The target was bis(5'-nucleosyl)-tetraphosphatase [asymmetrical] from unclassified Candidatus Peregrinibacteria.

Target sequence: MAREHSAGIIVFRRVRDKQLYLILHYQAGHWGFPKGHIEFEETDKEAATREVAEETGIYSIDIDDNFHEELKYMFTDGDHKILKTVTFFLGETNQEEVTLSKEHKDYKWLPFNFAYKTVTFESTKELLRKADDYLNSQSDGNL

Starting minibinder sequence: MRRLTLREKARIVDILFMGAHKPGDSEGVAAAVKAVVRAMELSGVSLEDVLEFLSRNAEAAEGEQREIFEEAAELVEELIRKQ

Predicted complex (target, then binder):
Amino acid sequence: MAREHSAGIIVFRRVRDKQLYLILHYQAGHWGFPKGHIEFEETDKEAATREVAEETGIYSIDIDDNFHEELKYMFTDGDHKILKTVTFFLGETNQEEVTLSKEHKDYKWLPFNFAYKTVTFESTKELLRKADDYLNSQSDGNL
Amino acid sequence: MRRLTLREKARIVDILFMGAHKPGDSEGVAAAVKAVVRAMELSGVSLEDVLEFLSRNAEAAEGEQREIFEEAAELVEELIRKQ
């Protein structure tokens, strides 16, 4: 079975006691996270980091070692079945400035409730909820 | 003339199923198809090639994936007729 792999990062900043999520407006019309295809011999994390840098100009990201989510889909190309996977990591940055690639026409830093309403697709909303629950469990459960 | 690459096919599937992972979610499917159409237009891919890919996958898929591919194909076909 042939495979196609993409990776991305749910990028956030901490401002006071809130996490603000980076949501991108794609030229295709939807709002979502930065992601892209894995190239050459990259790991998922290497590809995700490169794609965020290319799409947003954000190079300083601290990727959480304990969070990742994977989406899987099957499709057919001729007589071959292809497994498509997308892996999302969770990463903190201290960079507020964003320089968009040509694939995007806008961006926003939004707290969870507004980010949830803004992202277009249901799977993206589910990913965002999981990330926010994870982050809140870390701060809440210490202790 | 221009055939879909595997990467373009994977992109169609990625957008479609991120937006429409349940059959019968007409708003989800419509939003996903709108994004697919725009993405392929920006890449210079014809709607006819997109439709063929979606239709072939509707024929090959089972269960919920089949229904989603079918709904997407119907929406793209309608867009082609309106052009």

Every structure and binding outcome described here came from computation, not from experiment.

## Step 1: Leu6Met/Phe17Leu

In the binder's first helix, Leu6 rested against target Glu4, Phe75, Asp77 and Ile82, and Phe17 lay on target Tyr73. Replacing them with methionine and leucine was expected to reduce affinity, so the starting design remained the parent sequence.

Both new side chains kept the same partners, so the contacts did not explain the loss. Leucine may have matched the tyrosine ring less well than an aromatic residue did.

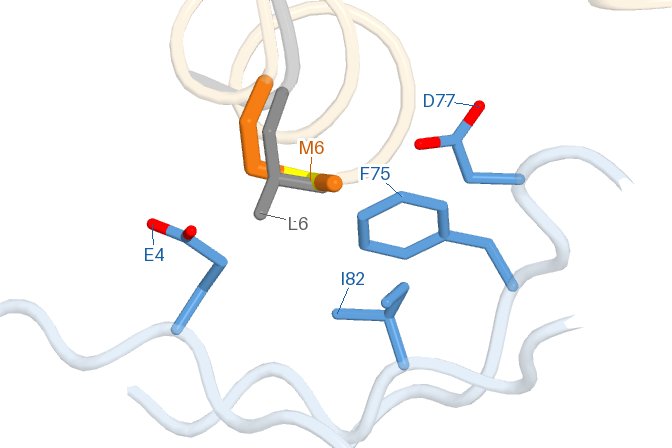
Leu6Met beside target Glu4, Phe75, Asp77 and Ile82, with the old side chain gray, the new one orange and target residues blue. Each close-up shows one of several predicted models, with close polar atoms joined by dashes; some don't hold up in repeat predictions, and the text doesn't count them.

## Step 2: Phe17Trp/Met18Pro

Next to Phe17 and its target partner Tyr73, binder Met18 nestled among target Leu71, Phe88 and Phe121, while its backbone hydrogen-bonded to Ser123. The tryptophan and proline pair was expected to reduce affinity and was dropped.

Trp17 still met Tyr73, and Pro18 kept Phe121 and the Ser123 bonds, but it reached neither Leu71 nor Phe88. Binder Gln65 also lost its bond to the backbone of target Met74. Poorer filling of the hydrophobic patch was a likely cause, perhaps with helix strain from proline.

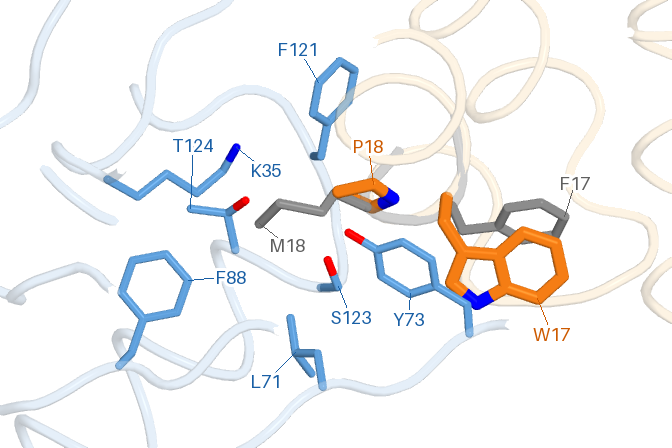
Met18Pro and Phe17Trp near target Leu71, Tyr73, Phe88, Phe121 and Ser123.

## Step 3: Ala10Ser/His21Pro

Ala10, in the first helix, touched target Glu4 and Phe75. His21, in the following loop, leaned on target Glu122 and hydrogen-bonded to Glu126. Together the edits were expected to enhance affinity, and both entered the parent sequence.

Ser10 traded its packing for a hydrogen bond to target Lys84, while Pro21 only grazed target Glu122 and Ser123. A small hydroxyl probably suited the charged surroundings, and proline may have stiffened the loop, but neither edit was tested alone.

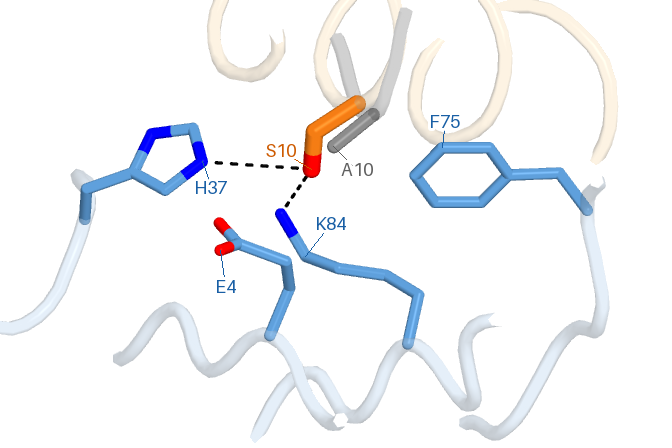
Ala10Ser among target Glu4, His37, Phe75 and Lys84.

## Step 4: Leu42Phe/Phe53Thr

Leu42, in the second helix, contacted target Gln27, and Phe53, in the third, contacted target Phe75. Reduced affinity was expected from this pair, and the parent sequence stood.

Phe42 left Gln27 and merely brushed target Lys102, while Thr53 made no lasting target contact. New hydrogen bonds from binder Asp14 and Asn57 apparently did not make up for the lost packing, including that between the phenylalanine rings.

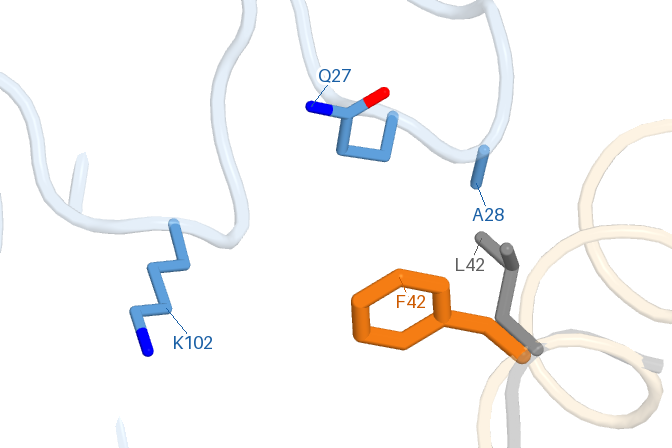
Leu42Phe with target Gln27, Ala28 and Lys102.

## Step 5: Pro21Gln/Leu42Tyr

Binder Pro21 lay at the fringe of target Glu122 and Ser123, and Leu42 sat on target Gln27. Glutamine and tyrosine in their places were expected to reduce affinity, and neither was kept.

Gln21 settled against Ser123, but binder Met18 lost its packing there. Tyr42, like phenylalanine before it, gave up Gln27 for a faint touch on target Lys102, suggesting that a ring fitted this position less well than leucine.

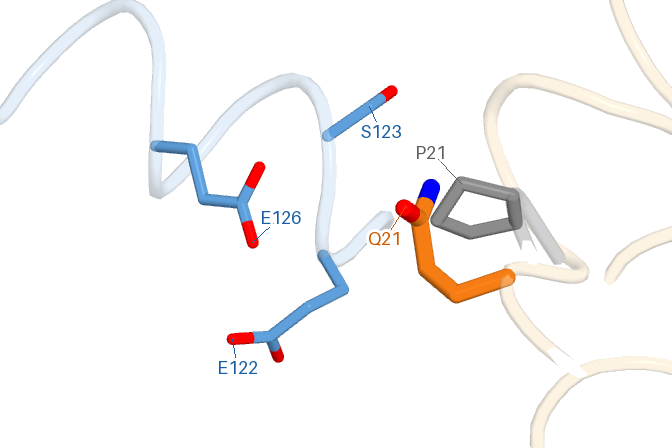
Pro21Gln near target Glu122, Ser123 and Glu126.

## Step 6: Arg7Asn/Lys9Ala/Phe17Trp/Phe53Leu

Binder Arg7 lay against target His37, and Lys9 touched target Phe75 and formed a salt bridge with Asp77. Binder Phe17 and Phe53 met target Tyr73 and Phe75, respectively. The four edits were expected to reduce affinity sharply and were discarded.

Trp17 stayed on Tyr73, but the shortened side chains at 7, 9 and 53 scarcely reached the target, and the salt bridge disappeared. The large drop probably reflected these losses adding up.

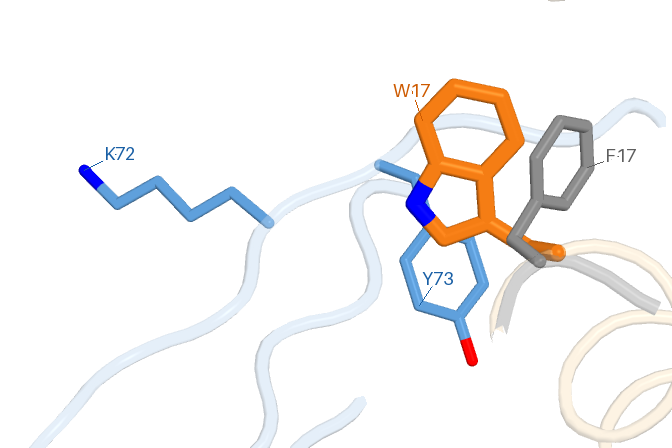
Phe17Trp beside target Lys72 and Tyr73.

## Step 7: Asp14Pro/Phe17Val/Met18Ala/Leu42Pro

Asp14, in the first helix, formed salt bridges with target Lys35 and Lys84. Binder Phe17, Met18 and Leu42 covered target Tyr73, the patch around Phe88, and Gln27, respectively. A large reduction in affinity was expected, and the parent sequence was retained.

The variant could not be placed reliably on the target, so its contacts were unknown. Prolines may have disrupted both helices, on top of the removal of a paired charge and hydrophobic bulk.

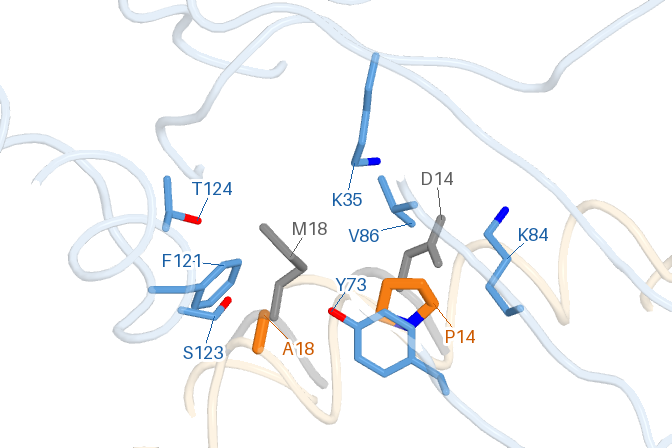
Met18Ala and Asp14Pro with target Lys35, Tyr73, Lys84, Phe121 and Ser123.

## Step 8: Leu6His/Ala60Leu

Binder Leu6 sat against target Glu4, Phe75 and Asp77, while Ala60, in the third helix, hardly reached target Thr76. This pair was expected to enhance affinity and was carried forward.

His6 hydrogen-bonded to Glu4 and Asp77 while still lying on Phe75, and Leu60 made firm contact with Thr76. Binder Ser10 gained a bond to Glu4, and binder Arg56 engaged target Gly78 and Asp79. Histidine plausibly suited the acidic neighbors better than leucine or methionine, though the added bulk at 60 could also have contributed.

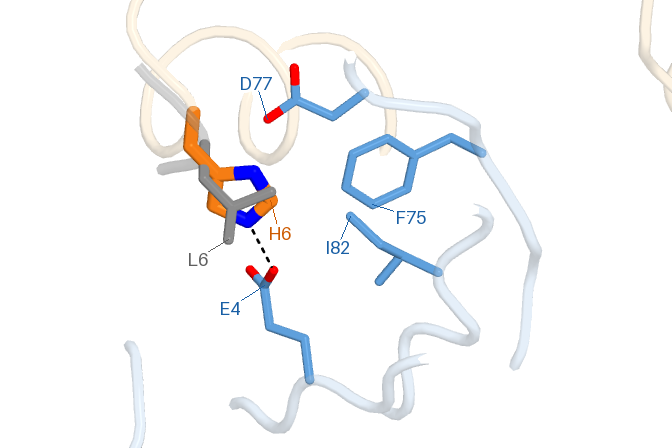
Leu6His among target Glu4, Phe75, Asp77 and Ile82.

## Step 9: Arg3Lys/Arg38Lys

Arg3, in the binder's opening loop, had no stable target partner, and Arg38, in the second helix, touched target Ala28. Lysine at both was expected to leave affinity about unchanged, so the parent sequence stayed.

Lys3 remained free of the target and Lys38 kept Ala28, presumably because either long side chain could supply that packing.

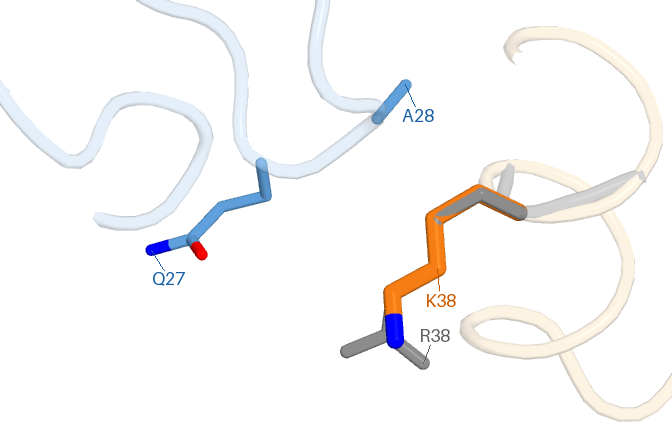
Arg38Lys beside target Gln27 and Ala28.

## Step 10: Met18Phe/Ala30Arg/Ala35Val/Leu75Val

Binder Met18 contacted target Leu71, Phe88, Phe121 and Ser123, and Ala35, in the second helix, touched target His30. Binder Ala30 and Leu75 had no consistent contacts across the interface. Little change in affinity was expected, and the edits were not adopted.

Phe18 kept methionine's partners and added target Tyr73 and Val86, and Val35 added target Ala28 and Phe121. Arg30 and Val75 stayed out of contact. Position 18 seemed to tolerate another large hydrophobic residue, but the extra packing brought no net predicted gain.

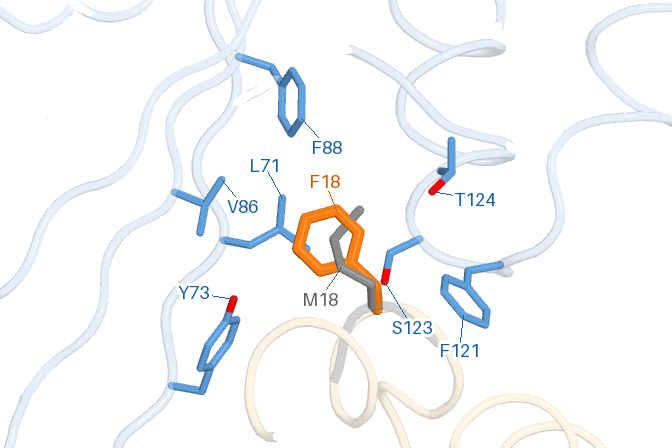
Met18Phe among target Leu71, Tyr73, Val86, Phe88 and Phe121.

## Step 11: Asp14Lys/Ala32Asn/Ala35Pro/Gln65Met

Binder Asp14 bridged target Lys35 and Lys84 and hydrogen-bonded to Tyr73. Binder Ala32 skimmed target Phe121, Ala35 met target His30, and Gln65, in the fourth helix, touched Tyr73 and bonded to the target's Met74 backbone. These edits were expected to reduce affinity greatly and were rejected.

No dependable arrangement of the complex emerged. A lysine facing the target's lysines would probably be repelled, and proline may have distorted the second helix, but the causes could not be separated.

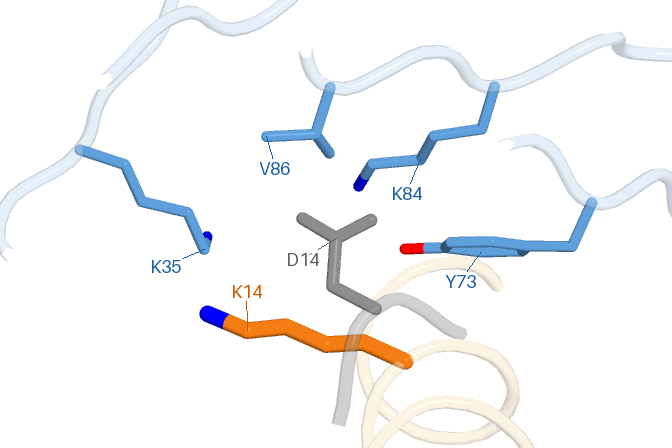
Asp14Lys with target Lys35, Tyr73, Lys84 and Val86.

## Step 12: Val13Ala/Ala35Val

Val13, in the first helix, lay on target Tyr73 and Phe75, and Ala35 on target His30. Affinity was expected to stay about level, and the parent sequence was kept.

Ala13 still touched both rings, and Val35 again added target Ala28 and Phe121. Either both positions accepted small hydrophobic residues interchangeably, or a gain at one offset a loss at the other.

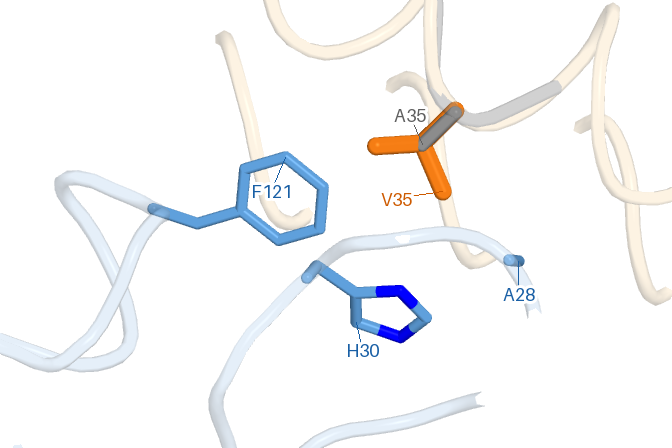
Ala35Val near target Ala28, His30 and Phe121.

## Step 13: Glu8Asp/Ile15Phe/Arg38Lys/Phe69Tyr

In the first helix, Glu8 had no regular target partner and Ile15 touched target Phe121. Binder Arg38 met target Ala28, and Phe69, in the fourth helix, just reached target Met74 and Phe75. The combination was expected to enhance affinity, and all four edits joined the parent sequence.

Phe15 spanned target His30 and Phe121, and Tyr69 hydrogen-bonded to the Met74 backbone. Binder Arg7 and Ser10 gained bonds to target His37, and Met18 a backbone bond to target Glu122, although Arg56 lost its salt bridge. Asp8 and Lys38 changed no contacts of their own, making Phe15 and Tyr69 the likelier contributors, though neither was isolated.

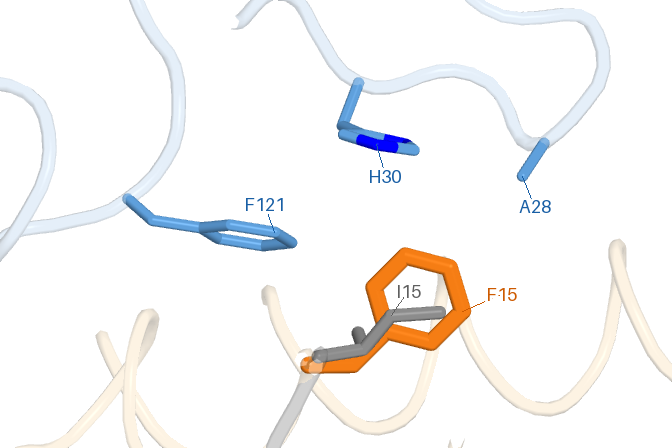
Ile15Phe beside target Ala28, His30 and Phe121.

## Step 14: Asp14Glu/Leu60Val

Binder Asp14 paired with target Lys35 and Lys84 and bonded to Tyr73, while Leu60 rested on target Thr76. Lengthening the first and shortening the second was expected to reduce affinity, so both edits were dropped.

Glu14 kept the salt bridges but lost Tyr73, and Val60 fell almost out of reach of Thr76. The bonds from binder Arg7 and Ser10 to target His37 also vanished, suggesting that the longer acid had nudged the first helix.

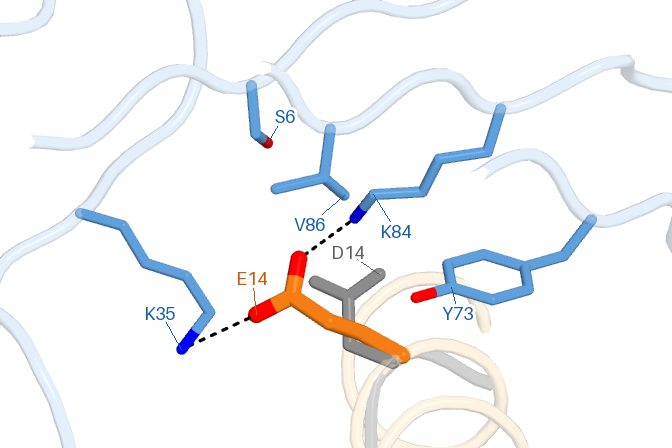
Asp14Glu among target Lys35, Tyr73, Lys84 and Val86.

## Step 15: Phe17Tyr/Arg56Asp

Binder Phe17 lay on target Tyr73, and Arg56, in the third helix, lightly touched target Gly78 and Asp79. The expected effect was reduced affinity, and the parent sequence did not change.

Tyr17 kept Tyr73 and gained a backbone bond to target Ser123, but Asp56 lost touch with the target and the His37 bonds disappeared again. Placing an acid near Asp79 may have been unfavorable, though the tyrosine could have shared the blame.

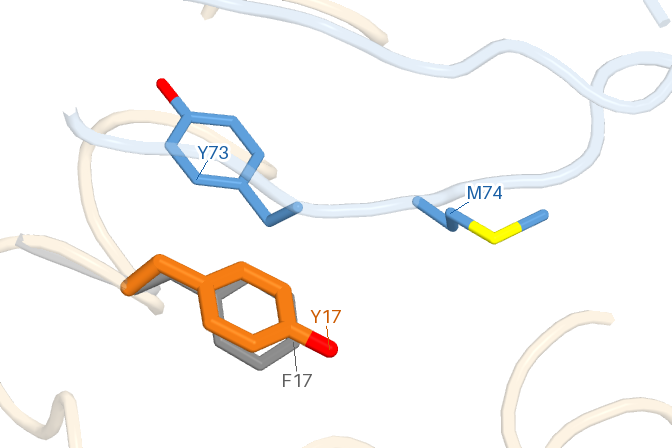
Phe17Tyr beside target Tyr73 and Met74.

## Step 16: Arg7Leu/Met18Lys

Binder Arg7 hydrogen-bonded to target His37, and Met18 filled the patch of target Leu71, Phe88 and Phe121. Leucine and lysine here were expected to reduce affinity and were set aside.

Leu7 made only glancing contact with His37 and had no side-chain group to bond with it. Lys18 lost Leu71 and Phe88 and brought its charge close to target Lys35, probably adding repulsion to poorer packing.

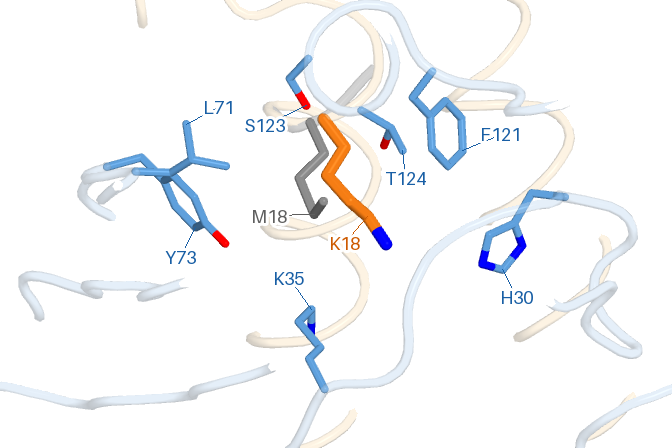
Met18Lys near target Lys35, Leu71, Phe121 and Ser123.

## Step 17: Asp14Glu/Tyr69His

Binder Asp14 engaged target Lys35, Lys84 and Tyr73, and Tyr69 bonded to the target's Met74 backbone. A reduction in affinity was expected from these edits, and neither was retained.

Glu14 again kept the salt bridges without the Tyr73 hydrogen bond, and the bonds to target His37 were lost. His69, probably too short, made no persistent target contact. Both glutamate variants suggested that length mattered at 14 as well as charge, although each carried a second edit.

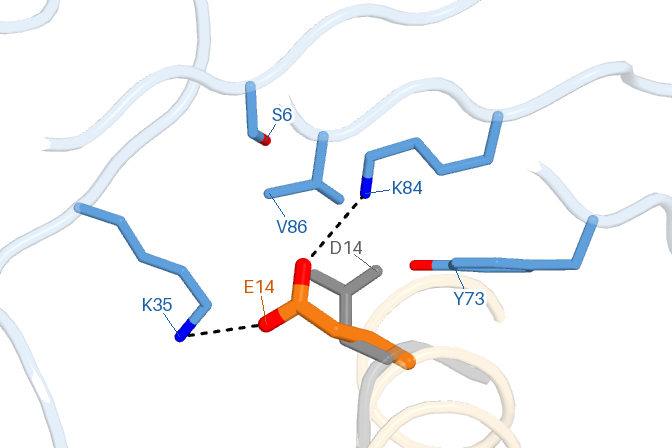
Asp14Glu with target Ser6, Lys35, Tyr73 and Lys84.

## The best design and what the predictions favored

The parent sequence from step 13 was the best overall, with a confidently modelled interface and an expectation of greatly enhanced affinity over the start. It carried Leu6His/Glu8Asp/Ala10Ser/Ile15Phe/His21Pro/Arg38Lys/Ala60Leu/Phe69Tyr.

Final sequence: MRRLTHRDKSRIVDFLFMGAPKPGDSEGVAAAVKAVVKAMELSGVSLEDVLEFLSRNAELAEGEQREIYEEAAELVEELIRKQ

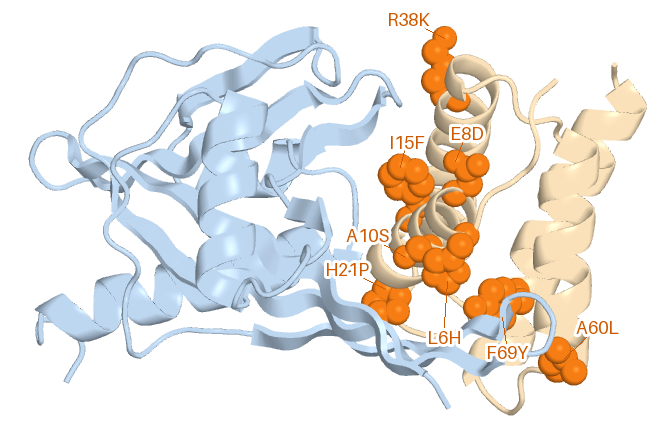
The final complex, with the target pale blue, the binder pale orange and side chains that differ from the start as orange spheres.

Because edits always came in groups, preferences at single positions remained inferences. The binder's first helix carried most of the interface. Along its polar stretch, the predictions favored His6 against target Glu4 and Asp77, Arg7 against His37, Lys9 against Asp77, and a small hydroxyl at 10 among Glu4, His37 and Lys84. At 14 they favored a short acid joining target Lys35, Lys84 and Tyr73.

Farther along, they favored phenylalanine at 15 against target His30 and Phe121, phenylalanine at 17 against Tyr73, and a large hydrophobic residue at 18 for the Leu71, Phe88 and Phe121 patch. From the other helices, they favored binder Leu42, Phe53 and Leu60 on target Gln27, Phe75 and Thr76, respectively, with Gln65 and Tyr69 bonding to the target's Met74 backbone. Conservative edits at binder positions 3, 13, 35 and 38 appeared tolerated.

The predictions disfavored variants with proline inside these helices, positive charge at 14 or 18 near the target's lysines, glutamate at 14, an acid at 56, rings at 42, or shortened side chains at 7, 9, 53, 60 and 69.